The binder covers a methionine-rich surface of strands and loops on PCu(A)C, a bacterial copper chaperone. It is a helical minibinder of 86 residues. All structures and binding effects described here are predicted by computation, not measured in a laboratory.

Target sequence: MLNFSAKKMSIFKNKTGFFLFLPFLYCLNISPGFCDTWEAKDLLIDHAYAFTAMSGKNGAAYFHIVNQGNSADDLIGVESPISDKTTLHQSVHENGIMKMRSVSSIAIPANSKVFLKPGDYHVMLFGLKKPLRAGEQFPMRVIFKKSGSAEILVRIFKMKTGDHE

Starting binder: DKEEIIALLKEISKQMAILKENPTDEEAKEVKEALLSLSFPDSEEFKEAKEVLKDEDITKEELQEVVHYLYLLLFSDYPEEYEAFQ

Predicted complex (target, then binder):
Amino acid sequence: MLNFSAKKMSIFKNKTGFFLFLPFLYCLNISPGFCDTWEAKDLLIDHAYAFTAMSGKNGAAYFHIVNQGNSADDLIGVESPISDKTTLHQSVHENGIMKMRSVSSIAIPANSKVFLKPGDYHVMLFGLKKPLRAGEQFPMRVIFKKSGSAEILVRIFKMKTGDHE
Amino acid sequence: DKEEIIALLKEISKQMAILKENPTDEEAKEVKEALLSLSFPDSEEFKEAKEVLKDEDITKEELQEVVHYLYLLLFSDYPEEYEAFQ
Repeated sequence: MLNFSAKKMSIFKNKTGFFLFLPFLYCLNISPGFCDTWEAKDLLIDHAYAFTAMSGKNGAAYFHIVNQGNSADDLIGVESPISDKTTLHQSVHENGIMKMRSVSSIAIPANSKVFLKPGDYHVMLFGLKKPLRAGEQFPMRVIFKKSGSAEILVRIFKMKTGDHE
Repeated sequence: DKEEIIALLKEISKQMAILKENPTDEEAKEVKEALLSLSFPDSEEFKEAKEVLKDEDITKEELQEVVHYLYLLLFSDYPEEYEAFQ
């Protein structure tokens, strides 16, 4: 094992573009945690998930938004090729009963966090073009009033796993 | 049965409202028990959700996820009944 002395380690790292380091650095950029974070200006989006088994009719998706900036923004739209129509919804409390209502936008205050999650704000996927299967993922475009848009990947989980946390 | 599904929607949306209001551990246990007493349609998705509800270690967050999932299944599978419920 002679010579993983500095020279051979150097060559191993540098000649093939740090074949061990470059894959690790590249994997860190595309690792589950890093690949699961997207940006639009000062807005960070992460924790994007959906549950399985929406029989090919309708589904829902969720994610978190962190506004690290000093200016407020609005989430004004969502789009995905997985469904015929993709809309923002909120669970609304009316006389002791929760109902789902569409919303045109979701406010994102400066220096705040906004969570789309079960029982709260969420994305509705109307007319799913294929079933949502655990272990797969689908693209979604998230559109902000001021910060532009981000293309995110939504991971699909079975209800029981909790892996989306 | 249409009336049966509408009754499920009403009960589930009621339980969602309780969970939204920062429930105590006892309130969460009552929601879990109420949901377990309901008769859901016979599909793999409803059976899977009911199995998650039987977990004695279910967290409040997991319970909220299951209740929301049950609501979406009913919304998706019974659109006419959901419309009538509204």

The binder's helix 4 lays H68, Y69, Y71, L72 and F75 across target residues including F51, Y62, M100, M124 and F126. Helix 1 meets the target strand carrying I97 and M98, while helix 3 reaches the target loop at M159 and K160.

## S13G with M16Q

What happens to predicted affinity when helix 1 takes both S13G and M16Q? It rises, and this candidate becomes the best design so far.

G13 keeps serine's backbone-to-backbone hydrogen bond with target M98, and Q16 rests against that methionine as M16 does. Elsewhere, binder Y71, F85 and Q86 gain contacts with target M98, K99 and M100, respectively. Glycine may let the helix settle closer, but neither replacement can be credited alone.

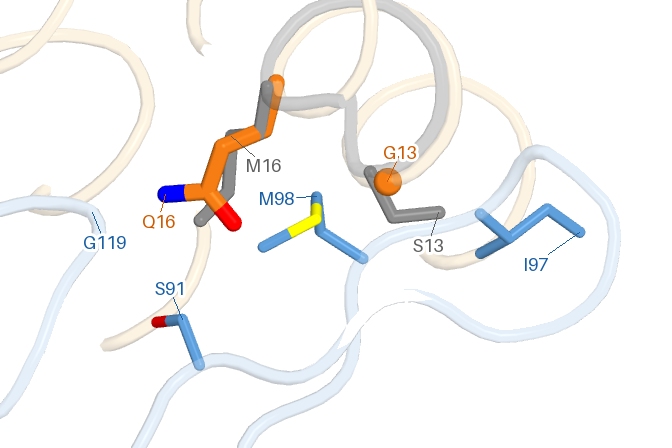
S13G and M16Q near target I97 and M98, with old side chains gray, new ones orange and target residues blue. Throughout, dashed lines are the polar contacts of just the one model drawn; the text goes by what most predictions agree on, which may be fewer bonds.

## I58S

Does I58S gain or lose affinity against the best design so far? Neither: predicted affinity is about the same, and I58 stays. This binder loop position makes no lasting contact with the target as either isoleucine or serine.

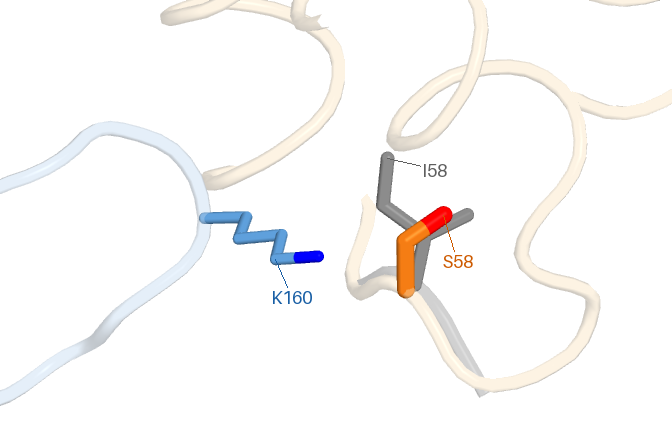
I58S, shown with target K160.

## L72Y with F75Y

Can a candidate carrying L72Y and F75Y out-bind the best design so far? No, it is predicted to fall short.

On helix 4, Y75 keeps phenylalanine's contacts with target M100, M124 and F126. Y72 adds hydrogen bonds to the target backbone at N58 and G59, but loses leucine's contact with M100. Larger, more polar side chains may suit this hydrophobic patch poorly, though either tyrosine could be responsible.

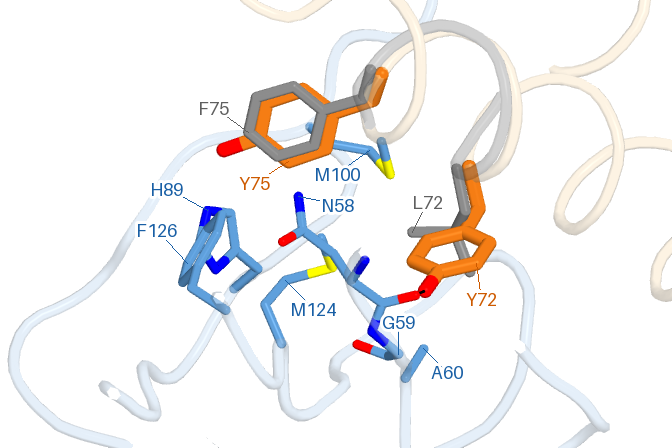
L72Y and F75Y with target N58, G59, M100, M124 and F126.

## Q86S

How is binding affected by Q86S, at the binder's C-terminus? Negatively, the prediction says.

Q86 hydrogen-bonds with target K99, R101 and the backbone of M100. Serine touches K99 but keeps only the bond to R101, and binder Y71 loses its hold on target M98. Glutamine's longer reach probably helps secure this end.

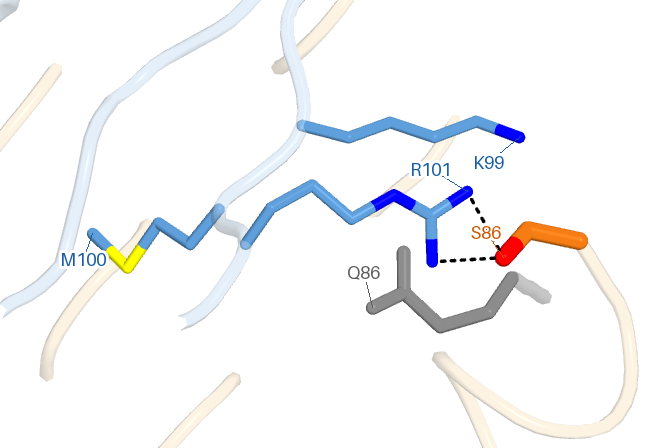
Q86S beside target K99, M100 and R101.

## D77N

What change in predicted affinity follows from D77N? It holds roughly steady, and D77 stays.

This helix 4 aspartate forms a salt bridge with target K57, which the neutral asparagine only grazes. The bridge apparently adds little, as is common for charge pairs that compete with water.

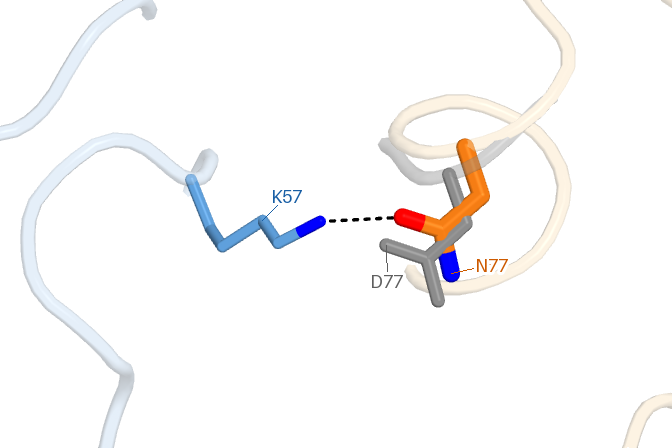
D77N beside target K57.

## G13E

Is affinity gained or lost with G13E? A great deal is predicted to be lost.

Glutamate keeps the backbone bond to target M98, lies against I97, M98 and K99, and forms a salt bridge with K99. However, binder Y71 and Y82 lose their hydrogen bonds to that strand's backbone. A long side chain here probably disturbs the wider fit, outweighing its own new contacts.

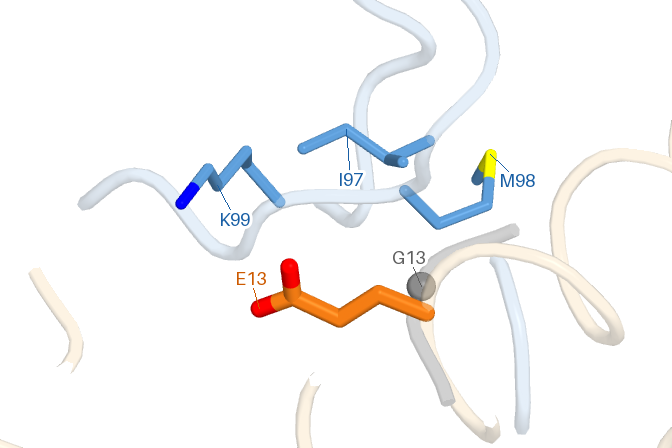
G13E with target I97, M98 and K99.

## E65L

Can the E65L candidate bind more tightly than the best design so far? No, its computed binding is weaker.

From helix 4, glutamate touches target F51 and P118 and hydrogen-bonds to H164. Leucine preserves the nonpolar contacts but cannot make that bond, a likely reason for the loss.

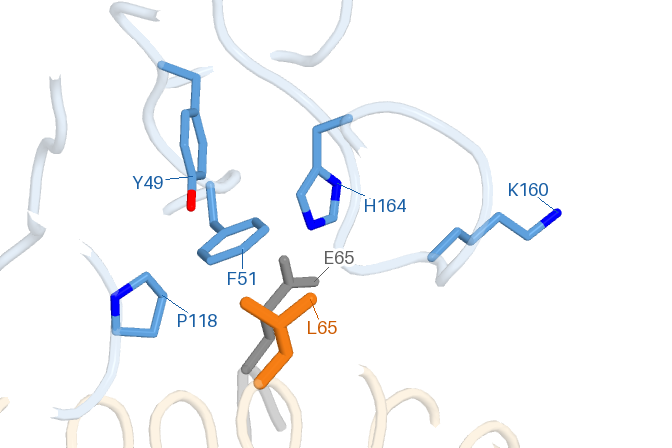
E65L with target F51, P118 and H164.

## V52Q

How does V52Q affect predicted binding? It hardly does, so V52 stays. Valine and glutamine both lean on target K160, suggesting that this helix 3 position accepts a polar side chain as readily as a nonpolar one.

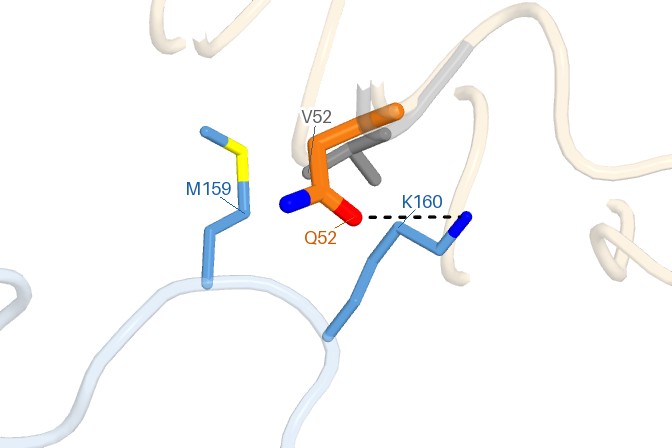
V52Q near target M159 and K160.

## A17D

Which way does predicted affinity move with A17D? It falls sharply.

On helix 1, alanine sits against target M98. Aspartate instead hydrogen-bonds to target H93, while binder G13 loses its backbone bond to target M98 and binder K20 its salt bridge to target D120. A charged group in this snug spot seems to unseat the helix.

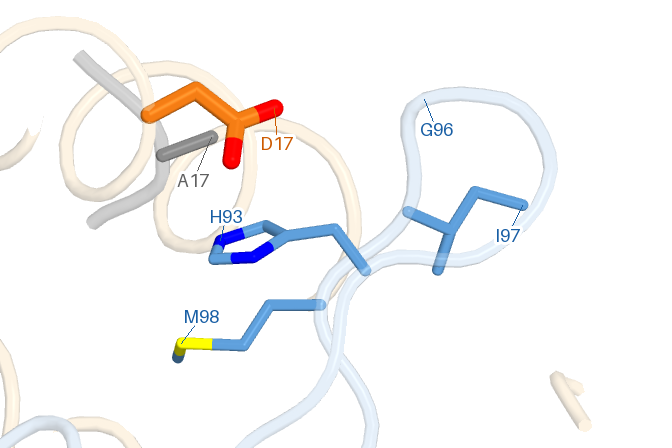
A17D with target H93, I97 and M98.

## E45P with F85K

Does combining E45P and F85K gain or lose affinity? The candidate loses predicted affinity.

Proline keeps glutamate's contact with target M54. On helix 5, lysine gives up phenylalanine's contacts with target I97 and K99, and only brushes target E94 and R101. Losing the aromatic ring may hurt, or proline may strain helix 3; this candidate cannot separate the two.

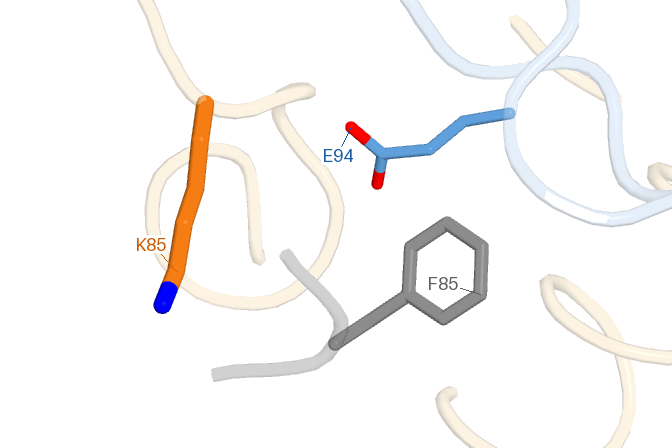
F85K near target E94, with the old binder laid onto the new pose.

## E45D

Can E45D out-bind the best design so far? Yes, it is predicted to, and the replacement is carried forward.

Aspartate still touches target M54 and adds a salt bridge with target K57. The charge is unchanged, so the shorter side chain probably places it better.

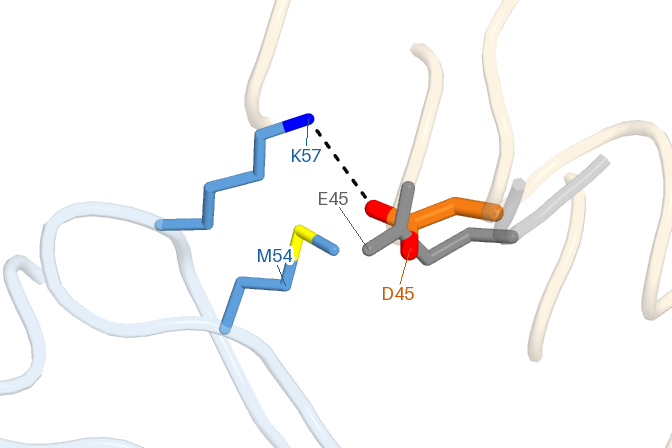
E45D with target M54 and K57.

## E65Q

What does E65Q do to binding? It weakens it in the prediction.

Glutamine removes a negative charge close to target E165, which might seem helpful. Yet it loses the hydrogen bond to target H164 and the contact with F51, keeping only P118. As with leucine, giving up that bond appears to cost more than easing the repulsion saves.

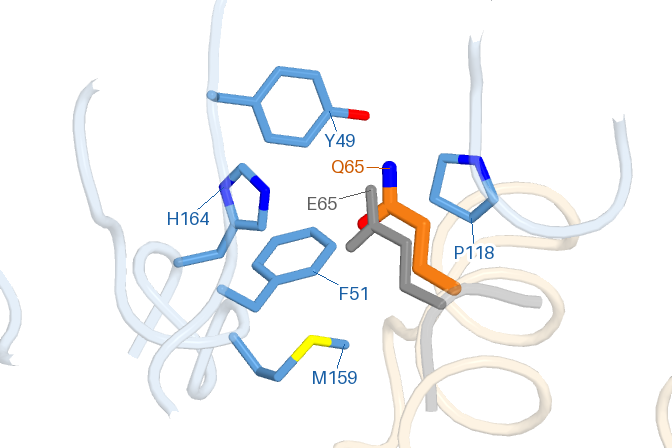
E65Q with target F51, P118 and H164.

## G13M with E65K

How does predicted affinity change under G13M and E65K together? It drops steeply.

M13 keeps the backbone bond and adds bulk against target I97 and M98, while binder K20 loses its bridge to target D120. K65 touches target P118 but no longer F51 or H164. Both positions have proved sensitive alone, so both replacements may contribute.

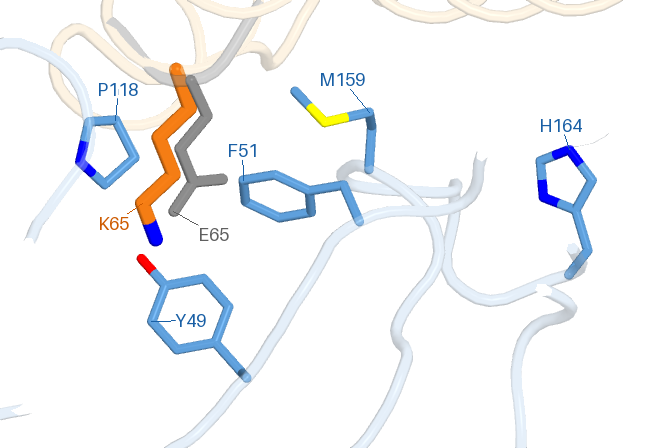
E65K with target F51, P118 and H164.

## K10M

Does the K10M candidate gain affinity or lose it? Neither: modelled affinity is essentially conserved, and K10 stays. Lysine lies against target I97, which methionine scarcely reaches, so this helix 1 contact seems dispensable.

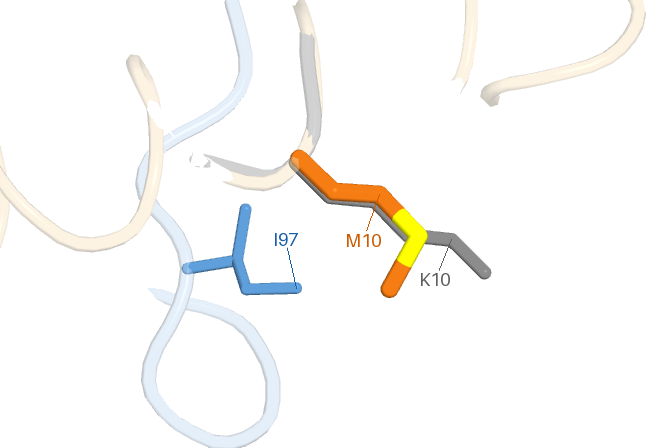
K10M near target I97.

## A49G

Can A49G beat the best design so far? Yes, it is expected to bind better, and it is kept.

Alanine and glycine alike only skim target M159, so local contacts do not explain the gain. Nearby, binder E44 gains contact with target M54, and binder D45 with target A53, while some helix 4 contacts disappear. Removing the methyl group may let helix 3 shift.

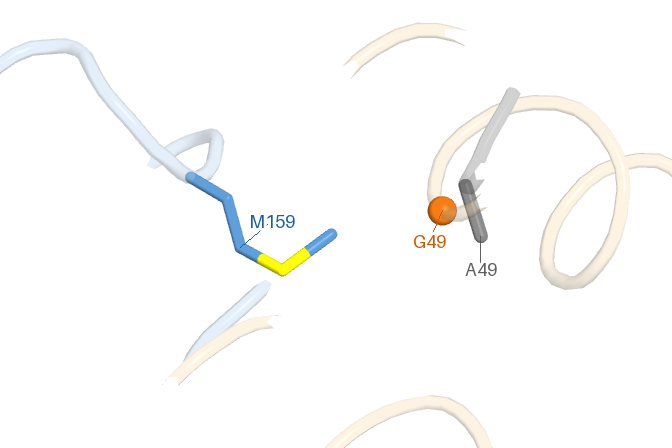
A49G near target M159.

## L72V

How does binding respond to L72V? Very little in the prediction, so L72 stays.

Valine keeps target M124 and trades target A60 for G59 and M100. This patch apparently accommodates either branched hydrophobic side chain.

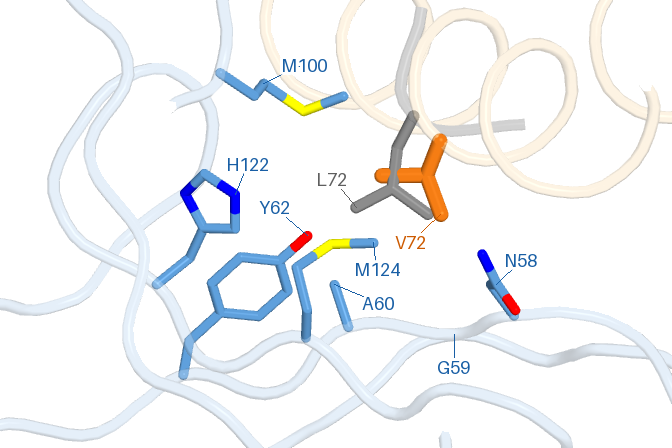
L72V with target G59, A60, M100 and M124.

## What the target wants

The best design overall carries S13G, M16Q, E45D and A49G, and is predicted to bind far better than the start, with a confidently modelled interface.

Final binder: DKEEIIALLKEIGKQQAILKENPTDEEAKEVKEALLSLSFPDSEDFKEGKEVLKDEDITKEELQEVVHYLYLLLFSDYPEEYEAFQ

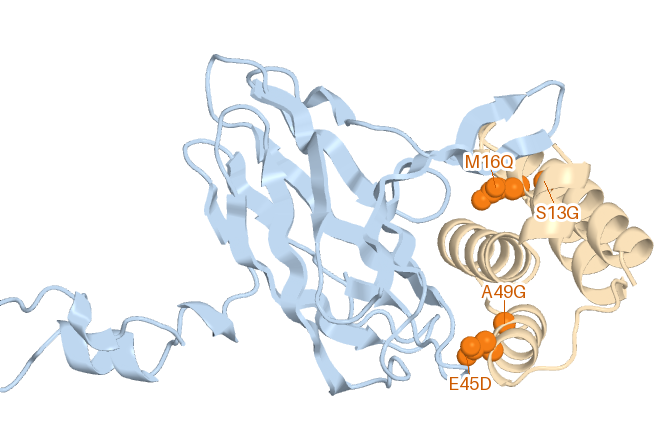
The final complex, with the target pale blue, the binder pale orange and side chains that differ from the start as orange spheres.

At the centre, the predictions favor hydrophobic side chains on helix 4: leucine or valine at 72, with F75, over the target patch around M124. Binder H68, Y69 and Y71 add packing and hydrogen bonds, though they are untested by replacement. Position 65 does best as glutamate, bonded to target H164.

Along the target's M98 strand, the predictions favor small residues, binder G13 and A17, with F85 and Q86 retained at the far end. On helix 3 they favor glycine at 49 and aspartate at 45, which in the final design hydrogen-bonds to target M54 and S55 rather than pairing with K57. Binder positions 10, 52, 58 and 77 tolerate the replacements tried.

The predictions argue against long side chains at 13, aspartate at 17, leucine or glutamine at 65, serine at 86, paired tyrosines at 72 and 75, and E45P with F85K. Above all, they disfavor a new local contact that comes at the expense of hydrogen bonds to the backbone of the target's M98 strand.